Q: The target is the U-box domain of Arabidopsis thaliana U-box domain-containing protein 28.

Target sequence: TVPCFFKCPISLDVMKSPVSLSTGVTYDRVSIQRWLDDGNNTCPATMQILQNKEFVPNLTLHRLIDHWSDSINRR

Starting nanobody sequence: QVQLVESGGGLVQPGGSLRLSCAASGFTVSNSAMTWVRQAPGKGPEWIATIFPGGTPYYDDSTKGRFTISRDNAKNTLYLQMTSLKPEDTALYYCAKLKFIYGGGGGVEIDYRGPGTQVTVSS

Backbone model:
């Protein structure tokens, strides 16, 4: 079972490159970039209007996802 | 009590169209992120489309351009308009209310789902 914390709120898939918005919500980079490029100016999960379209890597979550993925792949 | 009931599935020929409905009760559809998911025999669930509380849709690439998610807030009902249907679209289609996990990370889970409506695309 895929942990819910590893799923992108937009794509509903395991995040490959987790990035965080100023709202504190983390998305997969590809999905949130497309959301913003389509002209949306809101955080999808919170509906808050974003002051800017910047996002930063969530390295801790990325490591957790990688560790989890490695553990199931060793089977 | 929350309830989701899908309808509008059936047998359709390739290239055909169907409109699925998801009647919701116990919550307001426009206040939630609502999604359509399909599951074919022997496969895991496949996310199709989500409509977020502000009304913005997001689509999976596999069905983009062929499927349209929408809602009617007065009827508290979610829709999936499907066109140009292919045999690989054959699946059980269900709607779901999403719950987002806040607080320093990402995350999403299904809060409630319906029993689904079968769509079969065959010549």
């Amino acid at each position: 079972t895929v942990p819910c914390f590893f799923k992108c709120p937009i794509s509903l898939d395991v995040m490959k490159s987790p990035v965080s918005l100023s709202t504190g919500v983390t998305y997969d980079r590809v999905s949130i970039q497309r959301w913003l490029d389509d002209g949306n100016n809101t955080c999808p999960a919170t509906m808050q209007i974003l002051q800017n379209k910047e996002f930063v890597p969530n390295l801790t979550l990325h490591r957790l996802i990688d560790h989890w993925s490695d553990s199931i792949n060793r089977r | 009590q929350v309830q989701l009931v899908e309808s509008g599935g059936g047998l359709v020929q390739p290239g055909g169209s169907l409109r699925l409905s998801c009647a919701a009760s116990g919550f307001t559809v426009s206040n939630s992120a609502m999604t359509w998911v399909r599951q074919a025999p022997g496969k895991g669930p496949e996310w199709i489309a989500t409509i977020f509380p502000g009304g913005t849709p997001y689509y999976d690439d596999s069905t983009k351009g062929r499927f349209t998610i929408s809602r009617d807030n007065a009827k508290n009902t979610l829709y999936l308009q499907m066109t140009s249907l292919k045999p690989e679209d054959t699946a059980l289609y269900y709607c779901a209310k999403l719950k987002f996990i806040y607080g320093g990370g990402g995350g999403v889970e299904i809060d409630y789902r319906g029993p689904g409506t079968q769509v079969t695309v065959s010549s």

A: Every structure and binding outcome here is a computational prediction, not an assay result.

Q: In the first round, does Ser32→Asn/Phe52→Trp/Tyr59→Leu/Gly104→Pro loosen the binder's hold on the target?

A: No, the predicted hold becomes firmer, and this variant becomes the parent sequence. In CDR2, Trp52 keeps phenylalanine's contacts with target Trp35 and Pro44 but not Ile10, and Leu59 gains a backbone hydrogen bond to target Arg34. In CDR3, Pro104 settles against target Phe5, while Gly105, Gly106 and Gly107 gain backbone hydrogen bonds to target Thr26, Phe5 and Cys4, respectively. Binder Tyr102 leaves target Ala45 and Thr46, and CDR1 position 32 still has no steady contact. Proline may organize the loop, though no mutation is isolated.

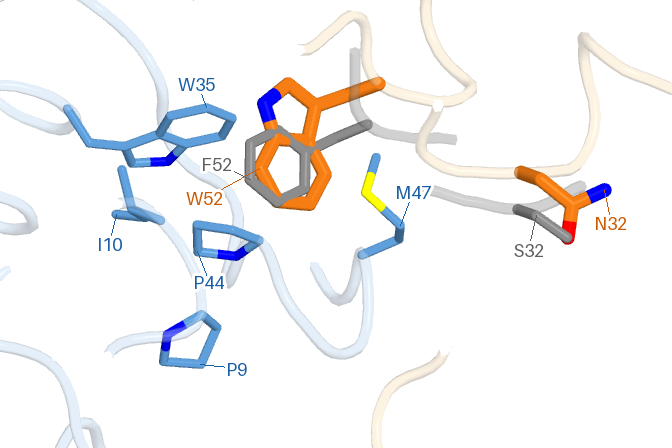
Phe52→Trp and Ser32→Asn with target Ile10, Trp35 and Pro44, showing old side chains in gray, new ones in orange and target residues in blue. Here and below, any dashes link polar atoms that lie close in one sampled model; the text follows the consensus of the predictions, so the two can differ.

Q: Would Leu59→Gln/Phe100→Leu bind any differently from the parent sequence?

A: Yes, far more weakly in the prediction, with no reliable placement on the target. Binder Phe100 lies against target Pro9 and Ala45, a nonpolar patch that may prefer a flat ring, but Gln59 could also be responsible.

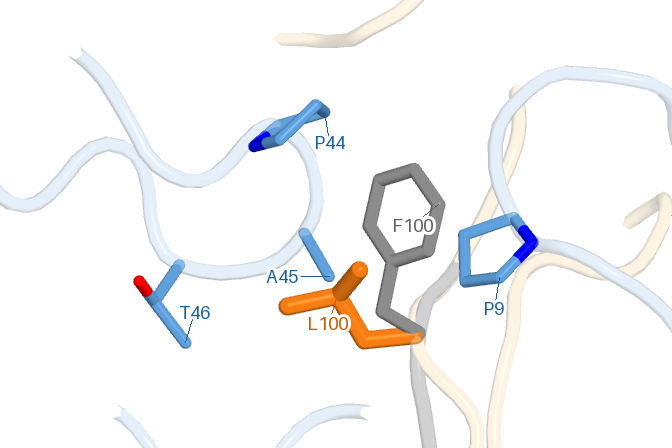
Phe100→Leu, overlaid on the parent's pose, with target Pro9 and Ala45.

Q: True or false: Thr56→Asn/Tyr58→Leu strengthens binding.

A: True, predicted binding improves, and both CDR2 mutations carry forward. Asn56 keeps threonine's contact with target Trp35 and adds a hydrogen bond to target Asn40, plausibly because its amide reaches farther. Leu58 still rests on target Arg34 and Trp35, giving up tyrosine's Ile10 contact and Arg34 hydrogen bond. Framework Trp47 now meets target Ile10, and framework Asp61 presses against target Arg34.

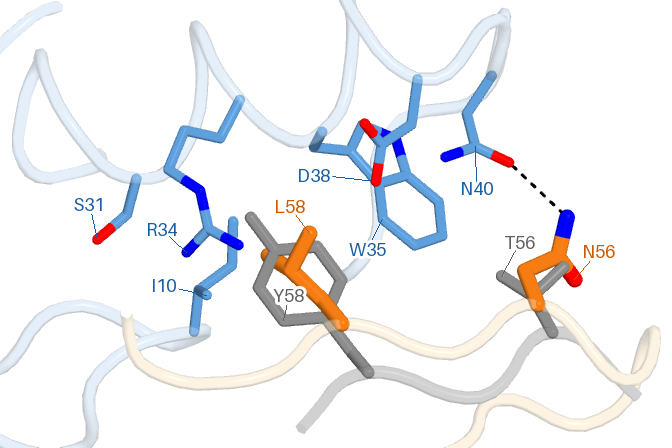
Tyr58→Leu and Thr56→Asn with target Arg34, Trp35 and Asn40.

Q: Does Phe100→Gly/Gly106→Arg reduce the binder's hold?

A: Yes, the predicted hold drops sharply, and no convincing complex emerges. Glycine removes the ring covering target Pro9 and Ala45, while arginine may crowd the loop where it bonds to target Phe5.

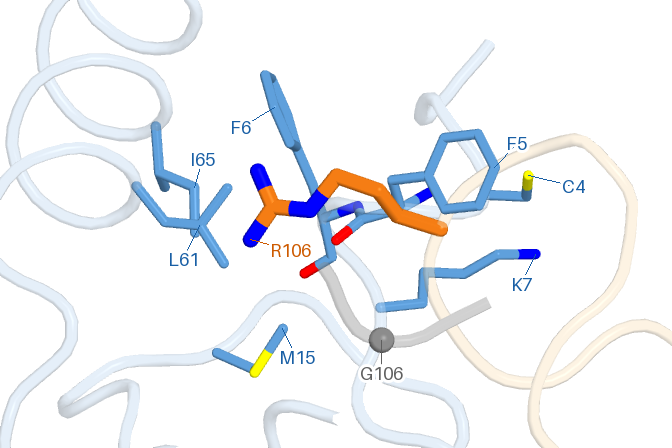
Gly106→Arg, overlaid on the parent's pose, with target Cys4, Phe5 and Lys7.

Q: Would Trp52→Phe/Gly106→Ser change binding?

A: Yes, modelled binding is much weaker, and the pose is uncertain. In the current parent sequence, Trp52 spans target Ile10, Trp35, Pro44 and Met47 and hydrogen-bonds to the Pro44 backbone. Phenylalanine is smaller and lacks the ring NH for that bond, although Ser106 may also contribute.

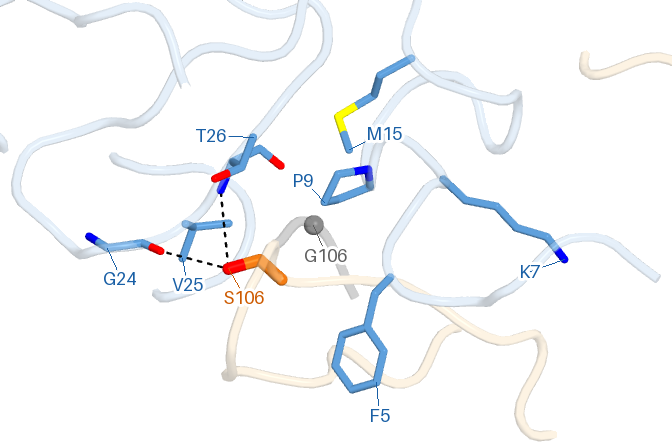
Gly106→Ser with target Phe5, Lys7 and Thr26.

Q: True or false: Leu59→Glu/Val108→Trp improves binding.

A: False; computed binding gets far weaker, without a dependable pose. Binder Val108 fits among target Lys7, Pro9 and Leu12, where tryptophan may be too large. The effect of the new charge at binder position 59 cannot be separated out.

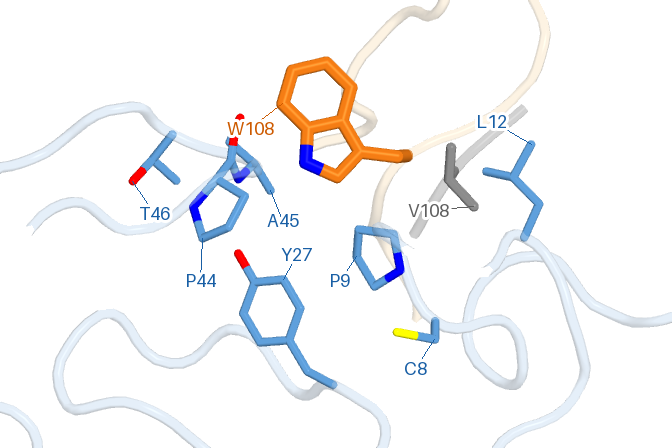
Val108→Trp, overlaid on the parent's pose, with target Pro9 and Leu12.

Q: Does Pro57→Ile/Leu59→Phe/Gly106→Asn/Gly107→Glu weaken the hold?

A: Yes, greatly, in a prediction that leaves the binder's placement unresolved. The two glycines bond to the backbone of target Phe5 and Cys4, and side chains may obstruct that close approach. The CDR2 mutations could also disturb the backbone bond to target Arg34.

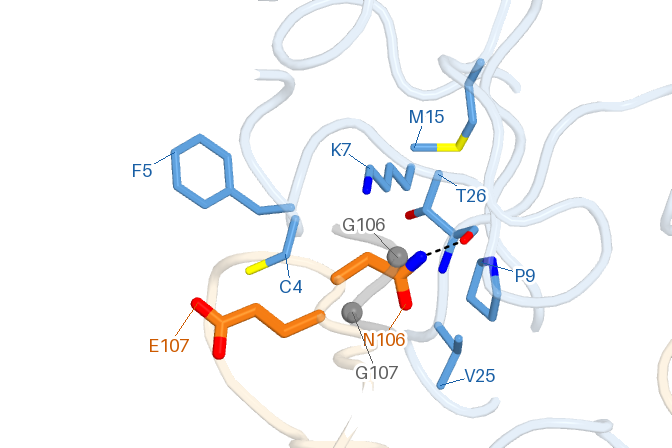
Gly106→Asn and Gly107→Glu with target Cys4, Phe5 and Lys7.

Q: Would Leu58→Ile/Leu98→Arg bind differently from the parent sequence?

A: Yes, it is predicted to bind far more weakly, with no settled pose. Binder Leu98 meets target Leu12, a hydrophobic pairing that a charge probably spoils. Isoleucine branches nearer the backbone and may also fit target Arg34 and Trp35 less well.

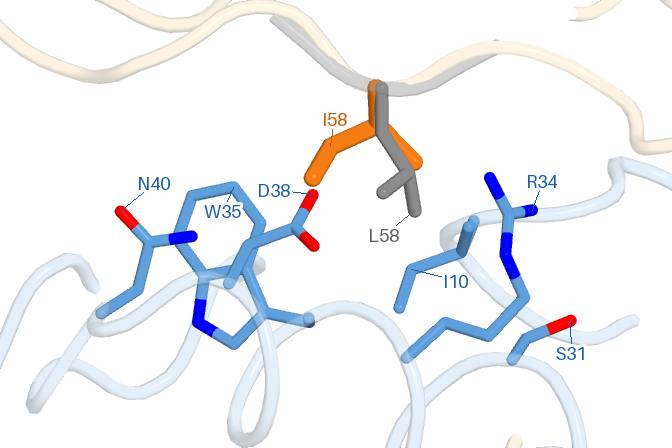
Leu58→Ile, overlaid on the parent's pose, with target Arg34 and Trp35.

Q: True or false: Pro104→Gly/Gly106→Ser strengthens binding.

A: False; predicted binding gets much weaker. Ser106 still bonds to the target Phe5 backbone and touches target Thr26, and binder Tyr102 regains target Ala45 and Thr46. However, position 104 leaves target Phe5, Gly107 loses its bond to target Cys4, and the framework packing gained in round three disappears. The loop may depend on a rigid proline beside unencumbered glycines.

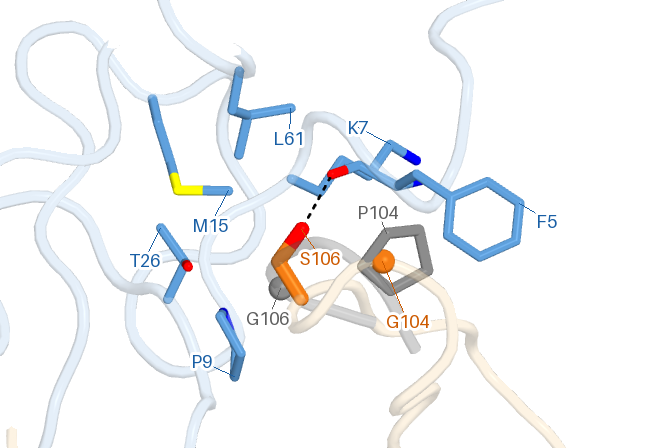
Gly106→Ser and Pro104→Gly with target Phe5 and Thr26.

Q: Does Phe100→Val/Gly103→Val/Pro104→Val/Val108→Tyr reduce the hold?

A: Yes, the modelled hold is greatly reduced, and no trustworthy pose remains. CDR3 loses its ring on target Pro9 and its proline on target Phe5, and gains bulk beside target Leu12. Any of these, or the lost glycine, could matter.

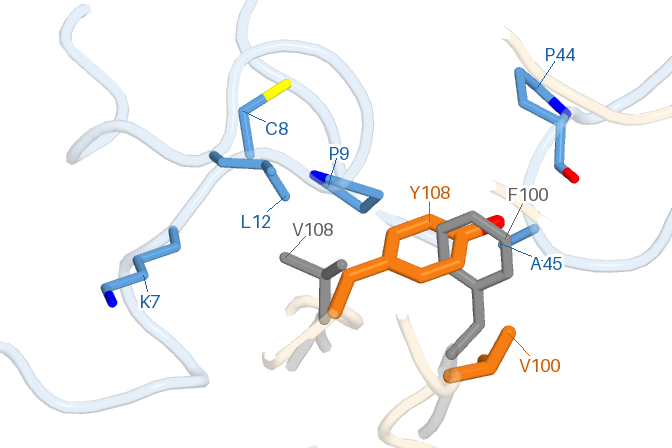
Val108→Tyr and Phe100→Val with target Pro9, Leu12 and Ala45.

Q: Would Leu59→Ile/Glu109→Arg alter binding?

A: Yes, expected binding is far weaker, with the placement uncertain. The contacts do not explain this: binder Leu59 reaches target Arg34 through its backbone, and binder Glu109 only grazes target Cys4.

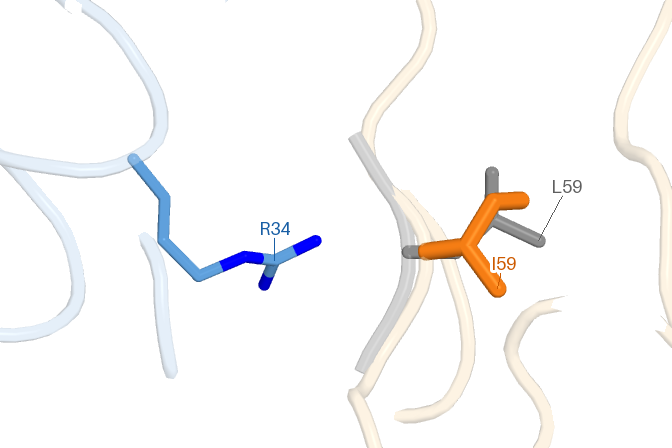
Leu59→Ile, overlaid on the parent's pose, with target Arg34.

Q: True or false: Val29→Ile/Phe100→Tyr improves binding.

A: True, computed binding improves, making this the parent sequence. Tyr100 covers target Pro9 and Ala45 as phenylalanine does, preserving the aromatic ring, while CDR1 position 29 has no steady contact before or after. The contacts leave the gain unexplained.

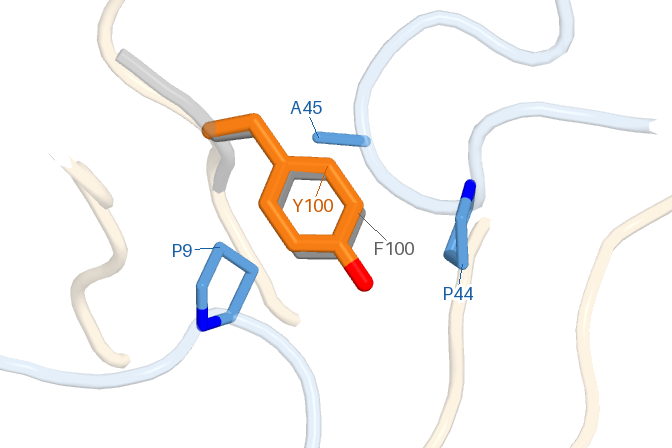
Phe100→Tyr with target Pro9, Pro44 and Ala45.

Q: Does Thr50→Ala/Gly106→Lys loosen the hold?

A: Yes, the predicted hold is far looser, with no clear pose. Binder Thr50 only brushes target Ile10, so the likelier cause is a long, charged lysine where the loop bonds to target Phe5.

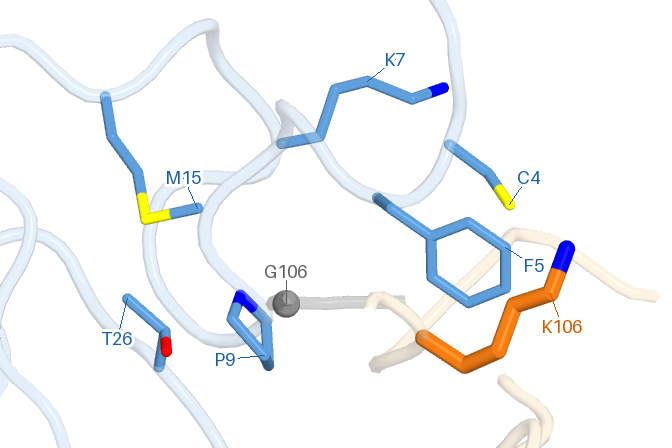
Gly106→Lys, overlaid on the parent's pose, with target Phe5 and Lys7.

Q: Would Leu58→Tyr/Leu59→Tyr/Tyr100→Phe/Pro104→Gly bind any differently?

A: Yes, restoring these starting residues makes modelled binding much weaker. The three aromatic residues keep the parent's contacts, and Tyr58 adds target Ile10. But Gly104 gives up target Phe5 and merely skims target Gly24, Thr26 and Asn58, while binder Asp61 stops packing against target Arg34. As in round nine, losing proline is a plausible but unproven cause.

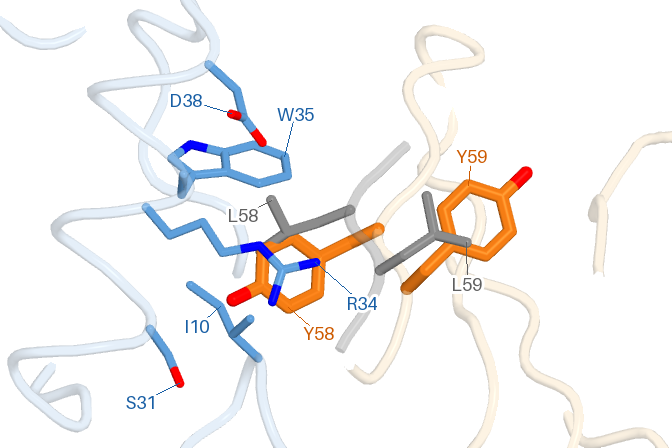
Leu58→Tyr and Leu59→Tyr with target Ile10, Arg34 and Trp35.

Q: True or false: Asn56→Val/Ile101→Met strengthens binding.

A: False; predicted binding falls steeply, and the complex is poorly defined. Valine's side chain cannot hydrogen-bond to target Asn40, and flexible methionine may sit less snugly than isoleucine on target Phe5.

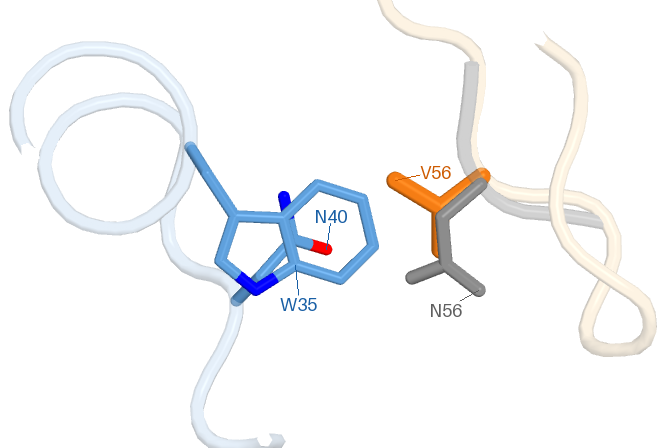
Asn56→Val, overlaid on the parent's pose, with target Trp35 and Asn40.

Q: Does Pro53→Leu/Gly106→Asp reduce the hold?

A: Yes, the computed hold is much reduced, without a reliable pose. Aspartate may disrupt the backbone pairing with target Phe5. Binder Pro53 hardly contacts target Met47, but could help shape CDR2.

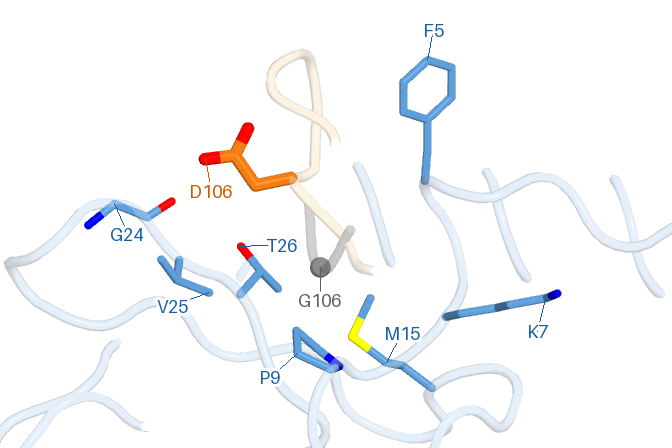
Gly106→Asp with target Phe5, Lys7 and Thr26.

Q: Would Leu98→Ile/Tyr102→Val bind differently from the parent sequence?

A: No, essentially no differently in the prediction, so the parent sequence stays. Ile98 preserves the hydrophobic contact with target Leu12, and binder position 102 only grazes target Phe5 either way, which may explain the tolerance.

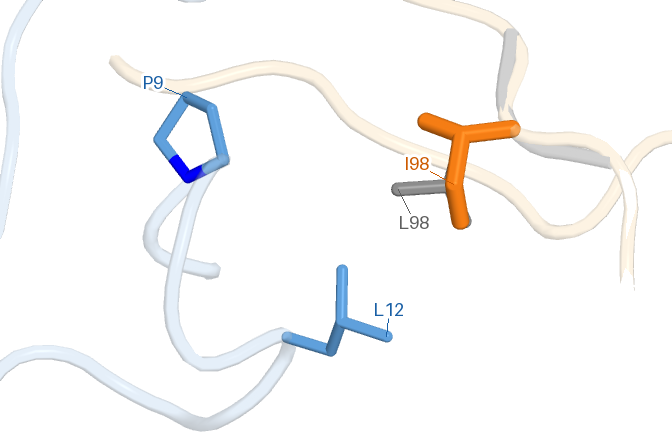
Leu98→Ile with target Pro9 and Leu12.

Q: True or false: Tyr100→Met/Gly106→Met improves binding.

A: False; modelled binding gets far weaker, with no convincing placement. The binder loses its ring on target Pro9 and Ala45 and gains a side chain where it bonds to target Phe5, either of which could be costly.

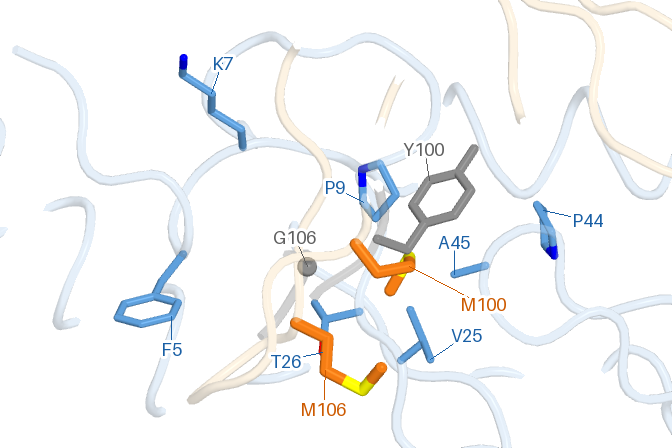
Gly106→Met and Tyr100→Met with target Phe5, Pro9 and Ala45.

Q: Which design comes out best overall?

A: The parent sequence carrying rounds one, three and twelve, which is predicted to bind far better than the start.

Its sequence: QVQLVESGGGLVQPGGSLRLSCAASGFTISNNAMTWVRQAPGKGPEWIATIWPGGNPLLDDSTKGRFTISRDNAKNTLYLQMTSLKPEDTALYYCAKLKYIYGPGGGVEIDYRGPGTQVTVSS

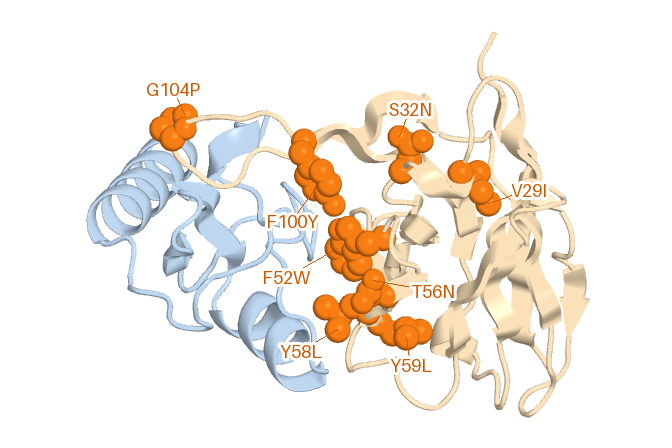
The whole final complex, with the target pale blue, the binder pale orange and side chains that differ from the start as orange spheres.

Q: What does this target want from a binder?

A: In CDR3, the predictions favor Ile101 and a rigid Pro104 against target Phe5, followed by glycines at 105 to 107 that pair with the target backbone. They favor an aromatic ring at 100 over target Pro9 and Ala45, and modest aliphatic side chains at 98 and 108 beside target Leu12.

In CDR2, they favor Trp52 against target Trp35 and Pro44, an amide at 56 for target Asn40, and leucines at 58 and 59 by target Arg34. Framework Asp61 forms a salt bridge with that arginine, and framework Trp47 covers target Ile10 to Leu12.

They disfavor replacing binder Gly106, Pro104 or Leu59, removing the ring at 100, putting a large aromatic at 108, or adding charge at 98. Because every round combines mutations, these preferences are inferences from patterns.